Researcher: We have an antibody Fv against an archaeal holo-ACP synthase, with each chain numbered sequentially.

Target: MKIKNKIGIGADIVRVNRFEIVKNDKKFLNKVFSKKEIEYCRNKANAAERFAAKFAGKEAVMKAFSAFNKKMNLSDVEIINKNKSPKVIIKNLKGFNINLSLSHERDYAVAFALITKE

Starting design: VH: DVQLQESGPSLVKPSQTLSLTCSVTGDSISKDFWSWIRKFPGNRLEYMGYVYPYGLTSYNPSLKSRISITRDTSKNQYYLDLNSVTTEDTATYYCANLADNYWGQGTLVTVSA VL: DIVLTQSPATLSVTPGNSVSLSCRASQSVENSLHWYQQKSHESPRLLIKYASTRESGIPSRFSGSGSGTDFTLSINSVETEDFGMYFCQQQFTVIATFGGGTKLEIK

In silico complex, binder last:
């Protein structure tokens, strides 16, 4: 009898120029991003790219968790930078390994999430 | 090729609700800003508001108590409702995605008794 | 609200001559200022984005300059198809605003 490990996969692509507008909307940012995420992104020369990347990351993680029938909001997923790599934090969630990769090129930010049970 | 097409009544009576539909083909409305803009007689353009992913909206303060922008991703349509219209709401109404430079052809709505 | 003031309101020009249209913002919009052309019974046509970047397919006779609060659209050697309305638009804030427009007409 073969036992399959359940894997959640999510990908997302976000247009950076949309976050040229959003970066100036405090109400929108507070609904989607944590204070730590906003502080990280806003104080950088490429703020729109950083917001777009974290937004794509949140979407990718949410999509990956649908394989486990778990629904969450964008604000439930916090992405912080640790040793130049993204780390995903979701409060009150245990038993999962969450791997996230973010990339961007000029006009787009791309995220890929891979989730497995521990 | 992305196309936006407005549809709805061309004549609305004062105090009624103006309701318009934007049908989008060639792109999905489940992402991005999708906006309504109107042009008054005399060529003044007014940005009315947008709908954004997860149903987030923002409206021109001059309209916030009267305006609603909603969407139906299954039909790939988004909508404008403008309540309690007066003759001053007579305008050509456009749906648009400004960031990608997509515009509908516009629909003239006349508010008249 | 960021107010965009365009001048002149009407500009009469003989084809072949060059013109400049002005847009002044009530506060800095950095480079988030765009220029549109609108002819009768047509939707607005984007000409210049981010103050100075020409949209694909727009003739090189159109150019934009400026930043902050003062912006200029220049049309070198105006052609007959260039007559119509010209609008500036800012997207520095979430709610965009448009200038009042400049009508370019044949002299």
């Amino acid at each position: 009898m073969k036992i399959k490990n359940k894997i959640g996969i999510g990908a997302d692509i976000v247009r950076v120029n949309r976050f040229e507008i959003v970066k100036n909307d405090k109400k929108f940012l507070n609904k989607v991003f944590s204070k730590k995420e906003i502080e990280y992104c806003r104080n950088k020369a490429n703020a729109a790219e950083r917001f777009a990347a974290k937004f794509a990351g949140k979407e990718a993680v949410m999509k990956a968790f649908s394989a486990f029938n778990k629904k969450m909001n964008l604000s439930d997923v916090e992405i912080i930078n640790k040793n130049k790599s993204p780390k995903v934090i979701i409060k009150n969630l245990k038993g999962f390994n969450i791997n996230l990769s973010l990339s961007h090129e000029r006009d787009y930010a791309v995220a890929f999430a891979l989730i497995t049970k521990e | 090729d992305v196309q936006l097409q407005e549809s709805g009544p061309s004549l609305v009576k004062p105090s009624q609700t103006l309701s318009l539909t934007c049908s989008v083909t060639g792109d999905s409305i489940s992402k991005d800003f999708w906006s309504w803009i109107r042009k008054f007689p005399g060529n003044r353009l007014e940005y009315m508001g947008y709908v954004y992913p997860y149903g987030l909206t923002s409206y021109n303060p001059s309209l916030k108590s009267r305006i609603s922008i909603t969407r139906d991703t299954s039909k790939n349509q988004y909508y404008l409702d403008l309540n309690s219209v007066t003759t001053e709401d007579t305008a050509t109404y456009y749906c648009a995605n400004l960031a990608d430079n997509y515009w509908g052809q516009g629909t003239l709505v006349t508010v008249s008794a | 609200d960021i107010v965009l003031t365009q001048s002149p309101a009407t500009l009469s020009v003989t084809p072949g001559n060059s013109v400049s249209l002005s847009c002044r913002a009530s506060q800095s919009v950095e480079n988030s200022l765009h220029w549109y052309q609108q002819k009768s019974h047509e939707s607005p046509r984007l000409l210049i984005k981010y103050a100075s970047t020409r949209e694909s397919g727009i003739p090189s006779r159109f150019s934009g300059s400026g930043s902050g609060t003062d912006f200029t659209l220049s049309i070198n050697s105006v052609e007959t198809e260039d007559f119509g309305m010209y609008f500036c638009q800012q997207q520095f804030t979430v709610i965009a605003t448009f200038g009042g427009g400049t009508k370019l007409e044949i002299k």

How does it sit?

Modeller: Every structure and outcome here is a prediction, untested by any assay. Heavy Tyr52 and Leu56 lie against target Phe28, while heavy Tyr54 hydrogen-bonds to target Glu59. Heavy Lys31, Asp32 and Asp100 form salt bridges with target Asp12, Arg15 and Arg18. Light CDR3 meets target Ile21, Asn24 and Asp25.

Researcher: With light p.Phe92Leu, is predicted binding tightened or loosened?

Modeller: Seemingly neither. Either residue hydrogen-bonds to target Asn24 through its backbone, which suggests the ring is dispensable.

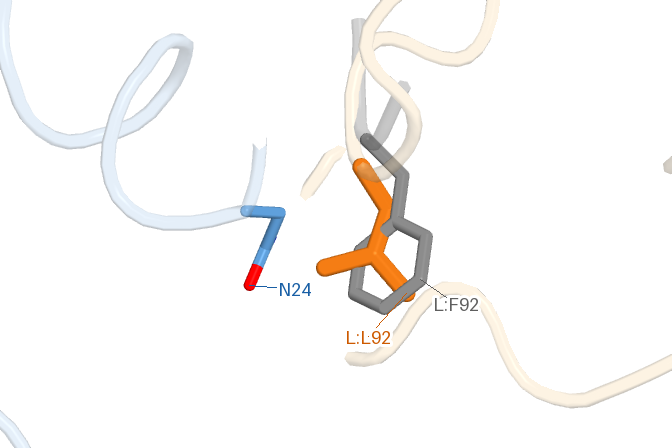
Light p.Phe92Leu beside target Asn24, with the old side chain gray, the new one orange and the target blue. Throughout, dashed lines are the polar contacts of just the one model drawn; the text counts only contacts that most of the models share.

Researcher: Which way does heavy p.Tyr52Ile + p.Asn97Trp shift affinity?

Modeller: Downward; predicted affinity drops. Ile52 still touches target Phe28, and Trp97 leans on target Arg15, whereas Asn97 only grazed Arg18. New hydrogen bonds appear, but heavy Asp100 loses its salt bridge to target Arg18. Either substitution could be responsible.

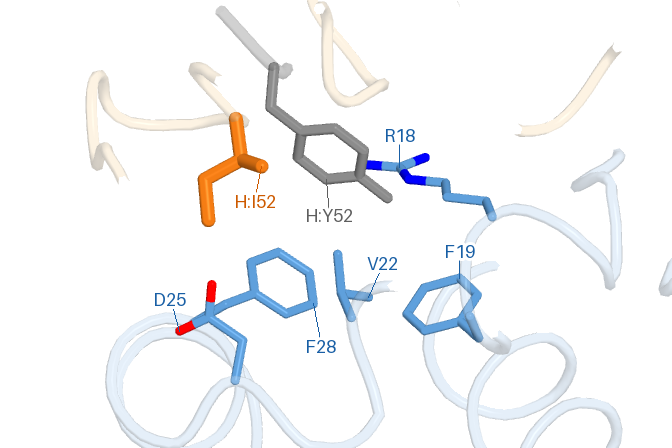
Heavy p.Tyr52Ile with target Arg18, Phe19, Val22, Asp25 and Phe28.

Researcher: Is heavy p.Asp100Glu worse at binding than the current lead, still the starting design?

Modeller: No, it is predicted to be equivalent. Glutamate keeps the salt bridges to target Arg15 and Arg18 and also rests against Arg18. Either length of acid seems to serve.

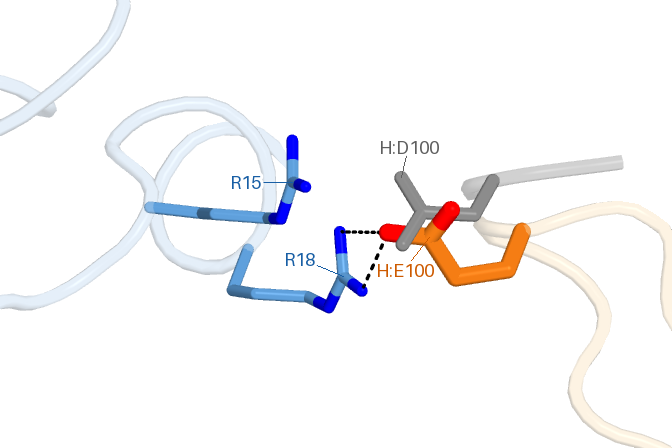
Heavy p.Asp100Glu with target Arg15 and Arg18.

Researcher: Should heavy p.Tyr52Asn be considered a downgrade?

Modeller: Yes, a severe predicted downgrade. Tyrosine lay against target Phe28; with asparagine, the antibody cannot be placed reliably. A small polar amide probably suits this hydrophobic surface poorly.

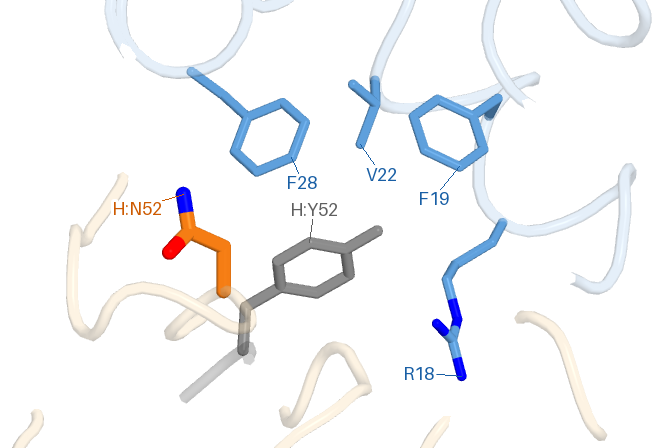
Heavy p.Tyr52Asn with target Arg18, Phe19, Val22 and Phe28.

Researcher: Does heavy p.Tyr52Phe + light p.Val94Phe hold onto the target as well as before?

Modeller: Yes, and even better in the prediction, so this becomes the current lead. Heavy Phe52 keeps target Phe28 and reaches Phe55, light Phe94 touches target Asp25 as valine did, and heavy Ser58 gains a hydrogen bond to that aspartate. Shedding the hydroxyl may suit the aromatic patch, but the two substitutions cannot be credited separately.

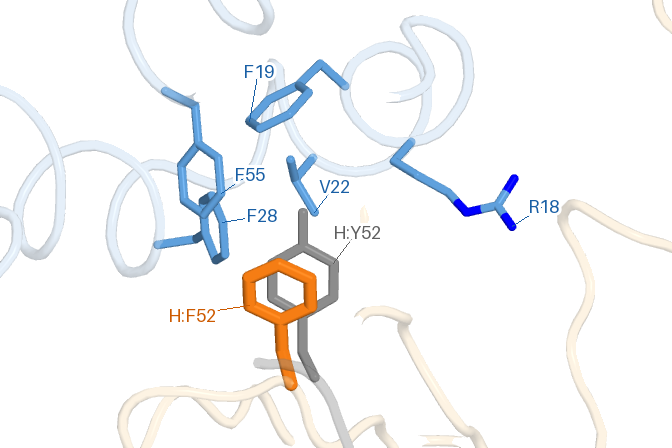
Heavy p.Tyr52Phe with target Arg18, Phe19, Val22, Phe28 and Phe55.

Researcher: Does heavy p.Tyr50Gly tend to improve or spoil binding?

Modeller: Neither, by the prediction, so Tyr50 stays. Its hydrogen bond to target Asp25 disappears, and glycine makes no lasting contact. The pose shifts: heavy Phe33 trades target Arg18 and Val22 for Ile21, while heavy Phe52 picks up target Arg18 and Phe19, perhaps compensating.

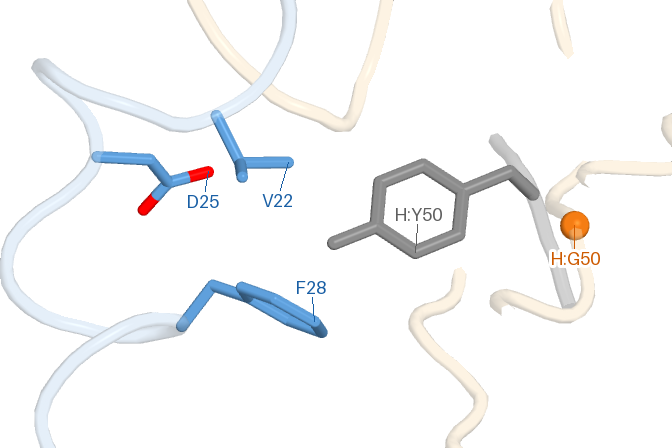
Heavy p.Tyr50Gly with target Val22, Asp25 and Phe28.

Researcher: Does heavy p.Tyr54His tighten or loosen binding?

Modeller: Neither, by the look of the model. Histidine keeps both the hydrogen bond to target Glu59 and the contact with Leu74. Another ring able to donate a hydrogen bond apparently does the same job, and the lead stands.

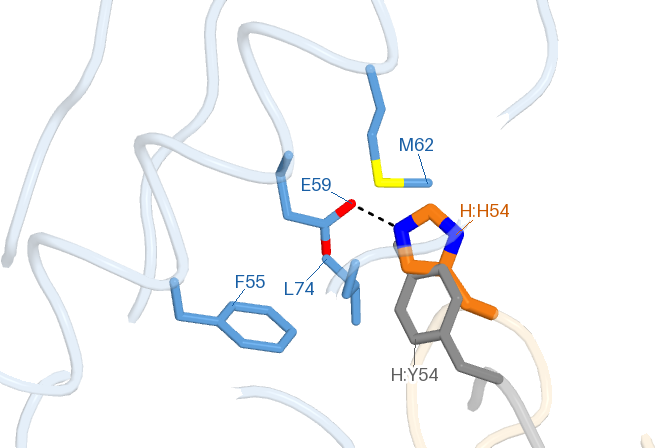
Heavy p.Tyr54His with target Phe55, Glu59, Met62 and Leu74.

Researcher: Predict the direction in which heavy p.Asp100Trp moves affinity.

Modeller: Downward; affinity is expected to fall. The salt bridges to target Arg15 and Arg18 vanish, tryptophan finds no stable partner, and heavy Ala99 leaves target Arg18. Gains elsewhere do not make up for this. Since glutamate is tolerated, negative charge is probably what matters.

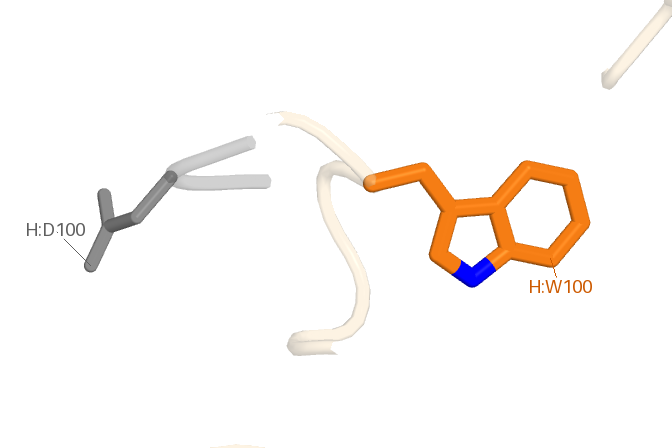
Heavy p.Asp100Trp, with the old binder overlaid on the new pose and no target residue near enough to draw.

Researcher: Is light p.Phe92Gly worse at binding than the current lead?

Modeller: No, it is predicted to be better, and it becomes the lead. Glycine only brushes target Asn24, giving up the backbone hydrogen bond. Meanwhile, heavy Phe33 moves from target Val22 and Phe28 to Ile21, heavy Tyr50 gains target Phe28, and heavy Phe52 gains target Phe19. Leucine made no difference here, so glycine's tiny size or flexibility may be what lets the heavy chain settle.

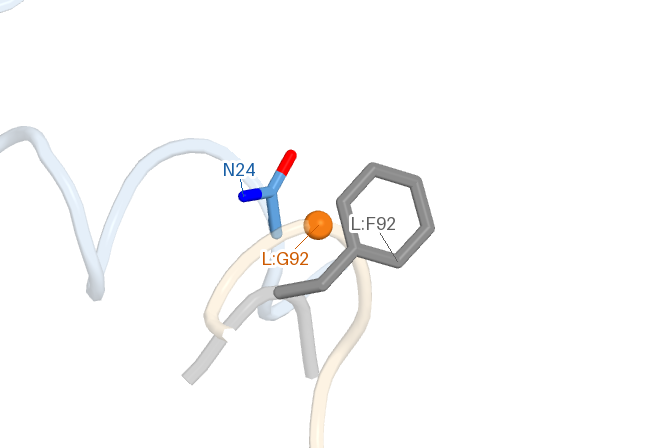
Light p.Phe92Gly beside target Asn24.

Researcher: Would heavy p.Leu56Gln count as a downgrade?

Modeller: Yes, a large one in the prediction. Both side chains touch target Phe28, so the contacts alone do not explain it. A polar amide may be costly beside that ring, where leucine offers only hydrocarbon.

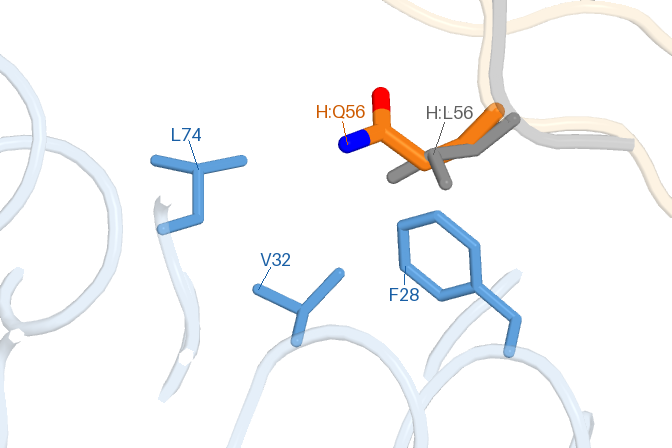
Heavy p.Leu56Gln with target Phe28, Val32 and Leu74.

Researcher: Does light p.Thr93Glu still hold on as well?

Modeller: Yes, just as well, as modelled. Both residues merely skim target Asn24, so the added charge seems to have little to act on. Threonine stays.

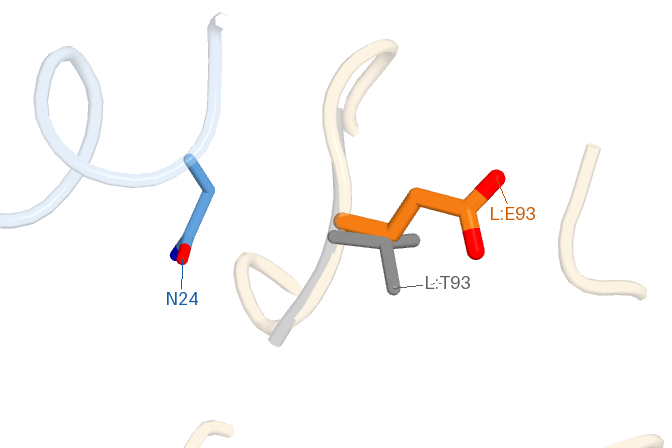
Light p.Thr93Glu beside target Asn24.

Researcher: Does heavy p.Phe52Ile + light p.Thr93Pro improve or spoil binding?

Modeller: It is predicted to spoil it badly, leaving no trustworthy pose. Heavy Phe52 nestled among target Phe19, Val22, Phe28 and Phe55, while light Thr93 hardly reached the target. Isoleucine may fill that patch poorly, consistent with the earlier Ile52 variant, but proline could also distort the light loop.

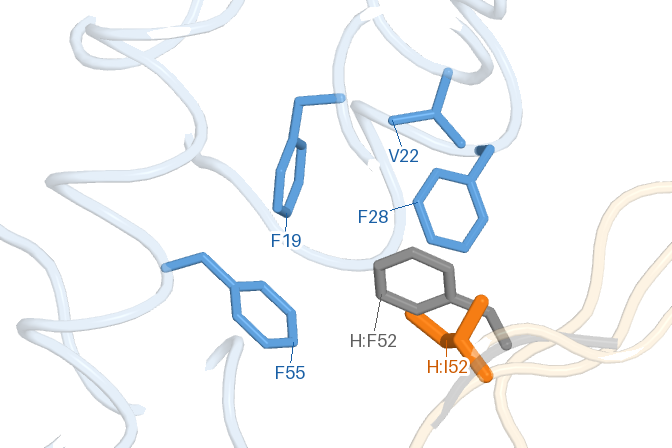
Heavy p.Phe52Ile with target Phe19, Val22, Phe28 and Phe55.

Researcher: With heavy p.Tyr50His + light p.Phe94Leu, is binding tightened or loosened?

Modeller: Greatly loosened, by the look of the prediction. Heavy Tyr50 touched target Val22 and Phe28 and hydrogen-bonded to Asp25; histidine keeps none of this. Light Leu94 spreads beyond target Asp25 to Ile21, Val22 and Phe28, while heavy Phe52 loses target Phe19 and Val22. That disturbance may be the cost. Glycine at heavy 50 was tolerated in an earlier lead, so the missing tyrosine need not be the cause.

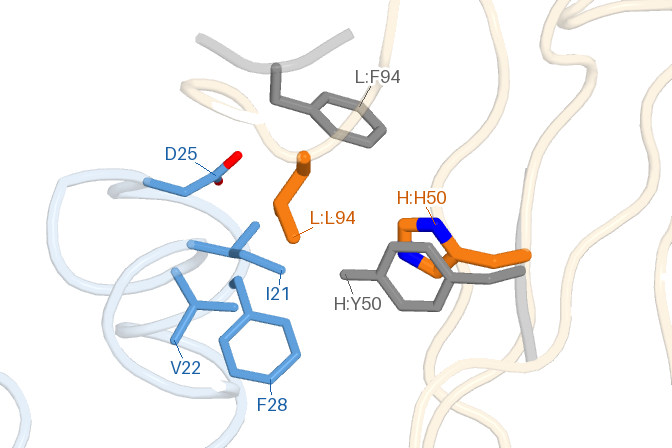
Light p.Phe94Leu + heavy p.Tyr50His with target Ile21, Val22, Asp25 and Phe28, the old binder overlaid on the new pose.

Researcher: In which direction does light p.Tyr50Asn + p.Gly92Tyr shift affinity?

Modeller: Downward; computed affinity drops. Light Tyr50 lay against target Glu20 and hydrogen-bonded to it, while asparagine makes no lasting contact. Tyr92 restores the backbone bond to target Asn24, but the heavy-chain rearrangement that came with glycine reverses. Either substitution could account for the decline.

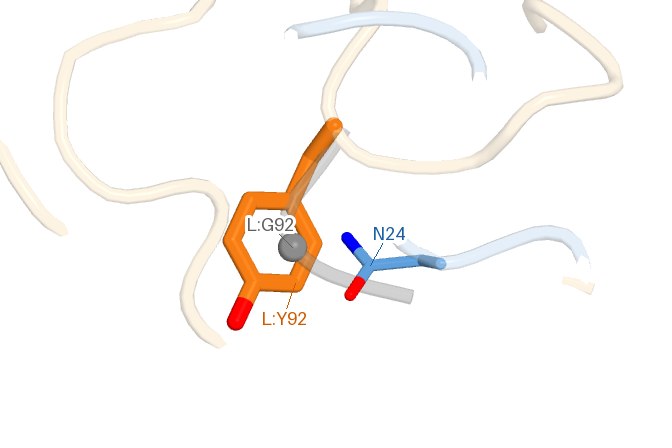
Light p.Gly92Tyr beside target Asn24.

Researcher: Is heavy p.Phe33Leu a worse binder than the current lead?

Modeller: No, it is predicted to be better, and it takes the lead. Leucine touches target Arg18 and Ile21 just as phenylalanine did. Elsewhere, heavy Tyr50 loses its packing with target Val22, light Tyr50 with target Glu20, and light Gln91 with target Ile21. The contacts do not explain the gain, though a smaller side chain may fit more comfortably.

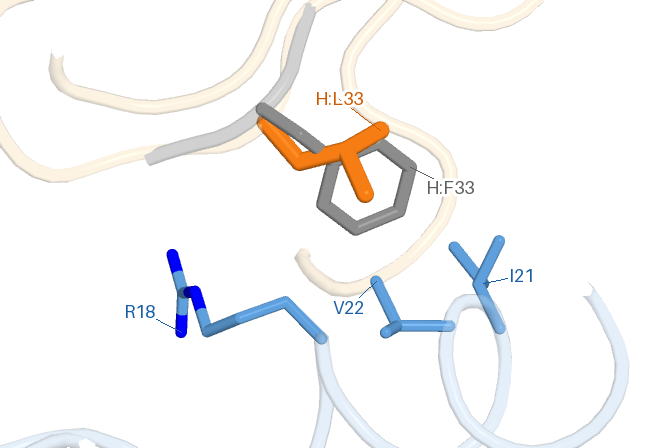
Heavy p.Phe33Leu with target Arg18, Ile21 and Val22.

Researcher: Which design is best overall?

Modeller: That one, carrying heavy p.Phe33Leu + p.Tyr52Phe and light p.Phe92Gly + p.Val94Phe. Its predicted binding is far better than at the start, and its interface is modelled with confidence.

Final design: VH: DVQLQESGPSLVKPSQTLSLTCSVTGDSISKDLWSWIRKFPGNRLEYMGYVFPYGLTSYNPSLKSRISITRDTSKNQYYLDLNSVTTEDTATYYCANLADNYWGQGTLVTVSA VL: DIVLTQSPATLSVTPGNSVSLSCRASQSVENSLHWYQQKSHESPRLLIKYASTRESGIPSRFSGSGSGTDFTLSINSVETEDFGMYFCQQQGTFIATFGGGTKLEIK

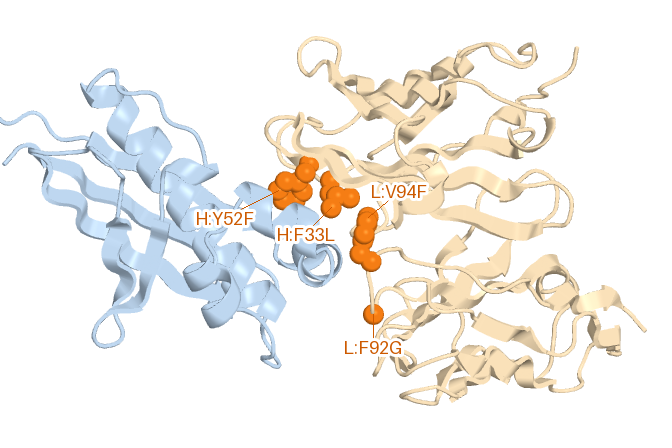
The final complex, with the target pale blue, the binder pale orange and the side chains that differ from the start as orange spheres.

Researcher: What does this target want from a binder?

Modeller: The predictions favor hydrophobic cover for the patch of target Phe19, Val22, Phe28 and Phe55, with an aromatic ring at heavy 52 and leucine at heavy 56. They favor an acid at heavy 100 facing target Arg15 and Arg18, and accept tyrosine or histidine at heavy 54 to bond with target Glu59. Heavy Lys31 and Asp32, never varied, add salt bridges to target Asp12 and Arg18.

Leucine is preferred over phenylalanine at heavy 33, and glycine over bulkier residues at light 92. Phenylalanine at light 94, beside target Asp25, belongs to the best design, though its own contribution is unresolved. The predictions argue against polar amides at heavy 52 or 56, against trading the acid at heavy 100 for a bulky neutral ring, and against assuming that extra contacts mean a better design.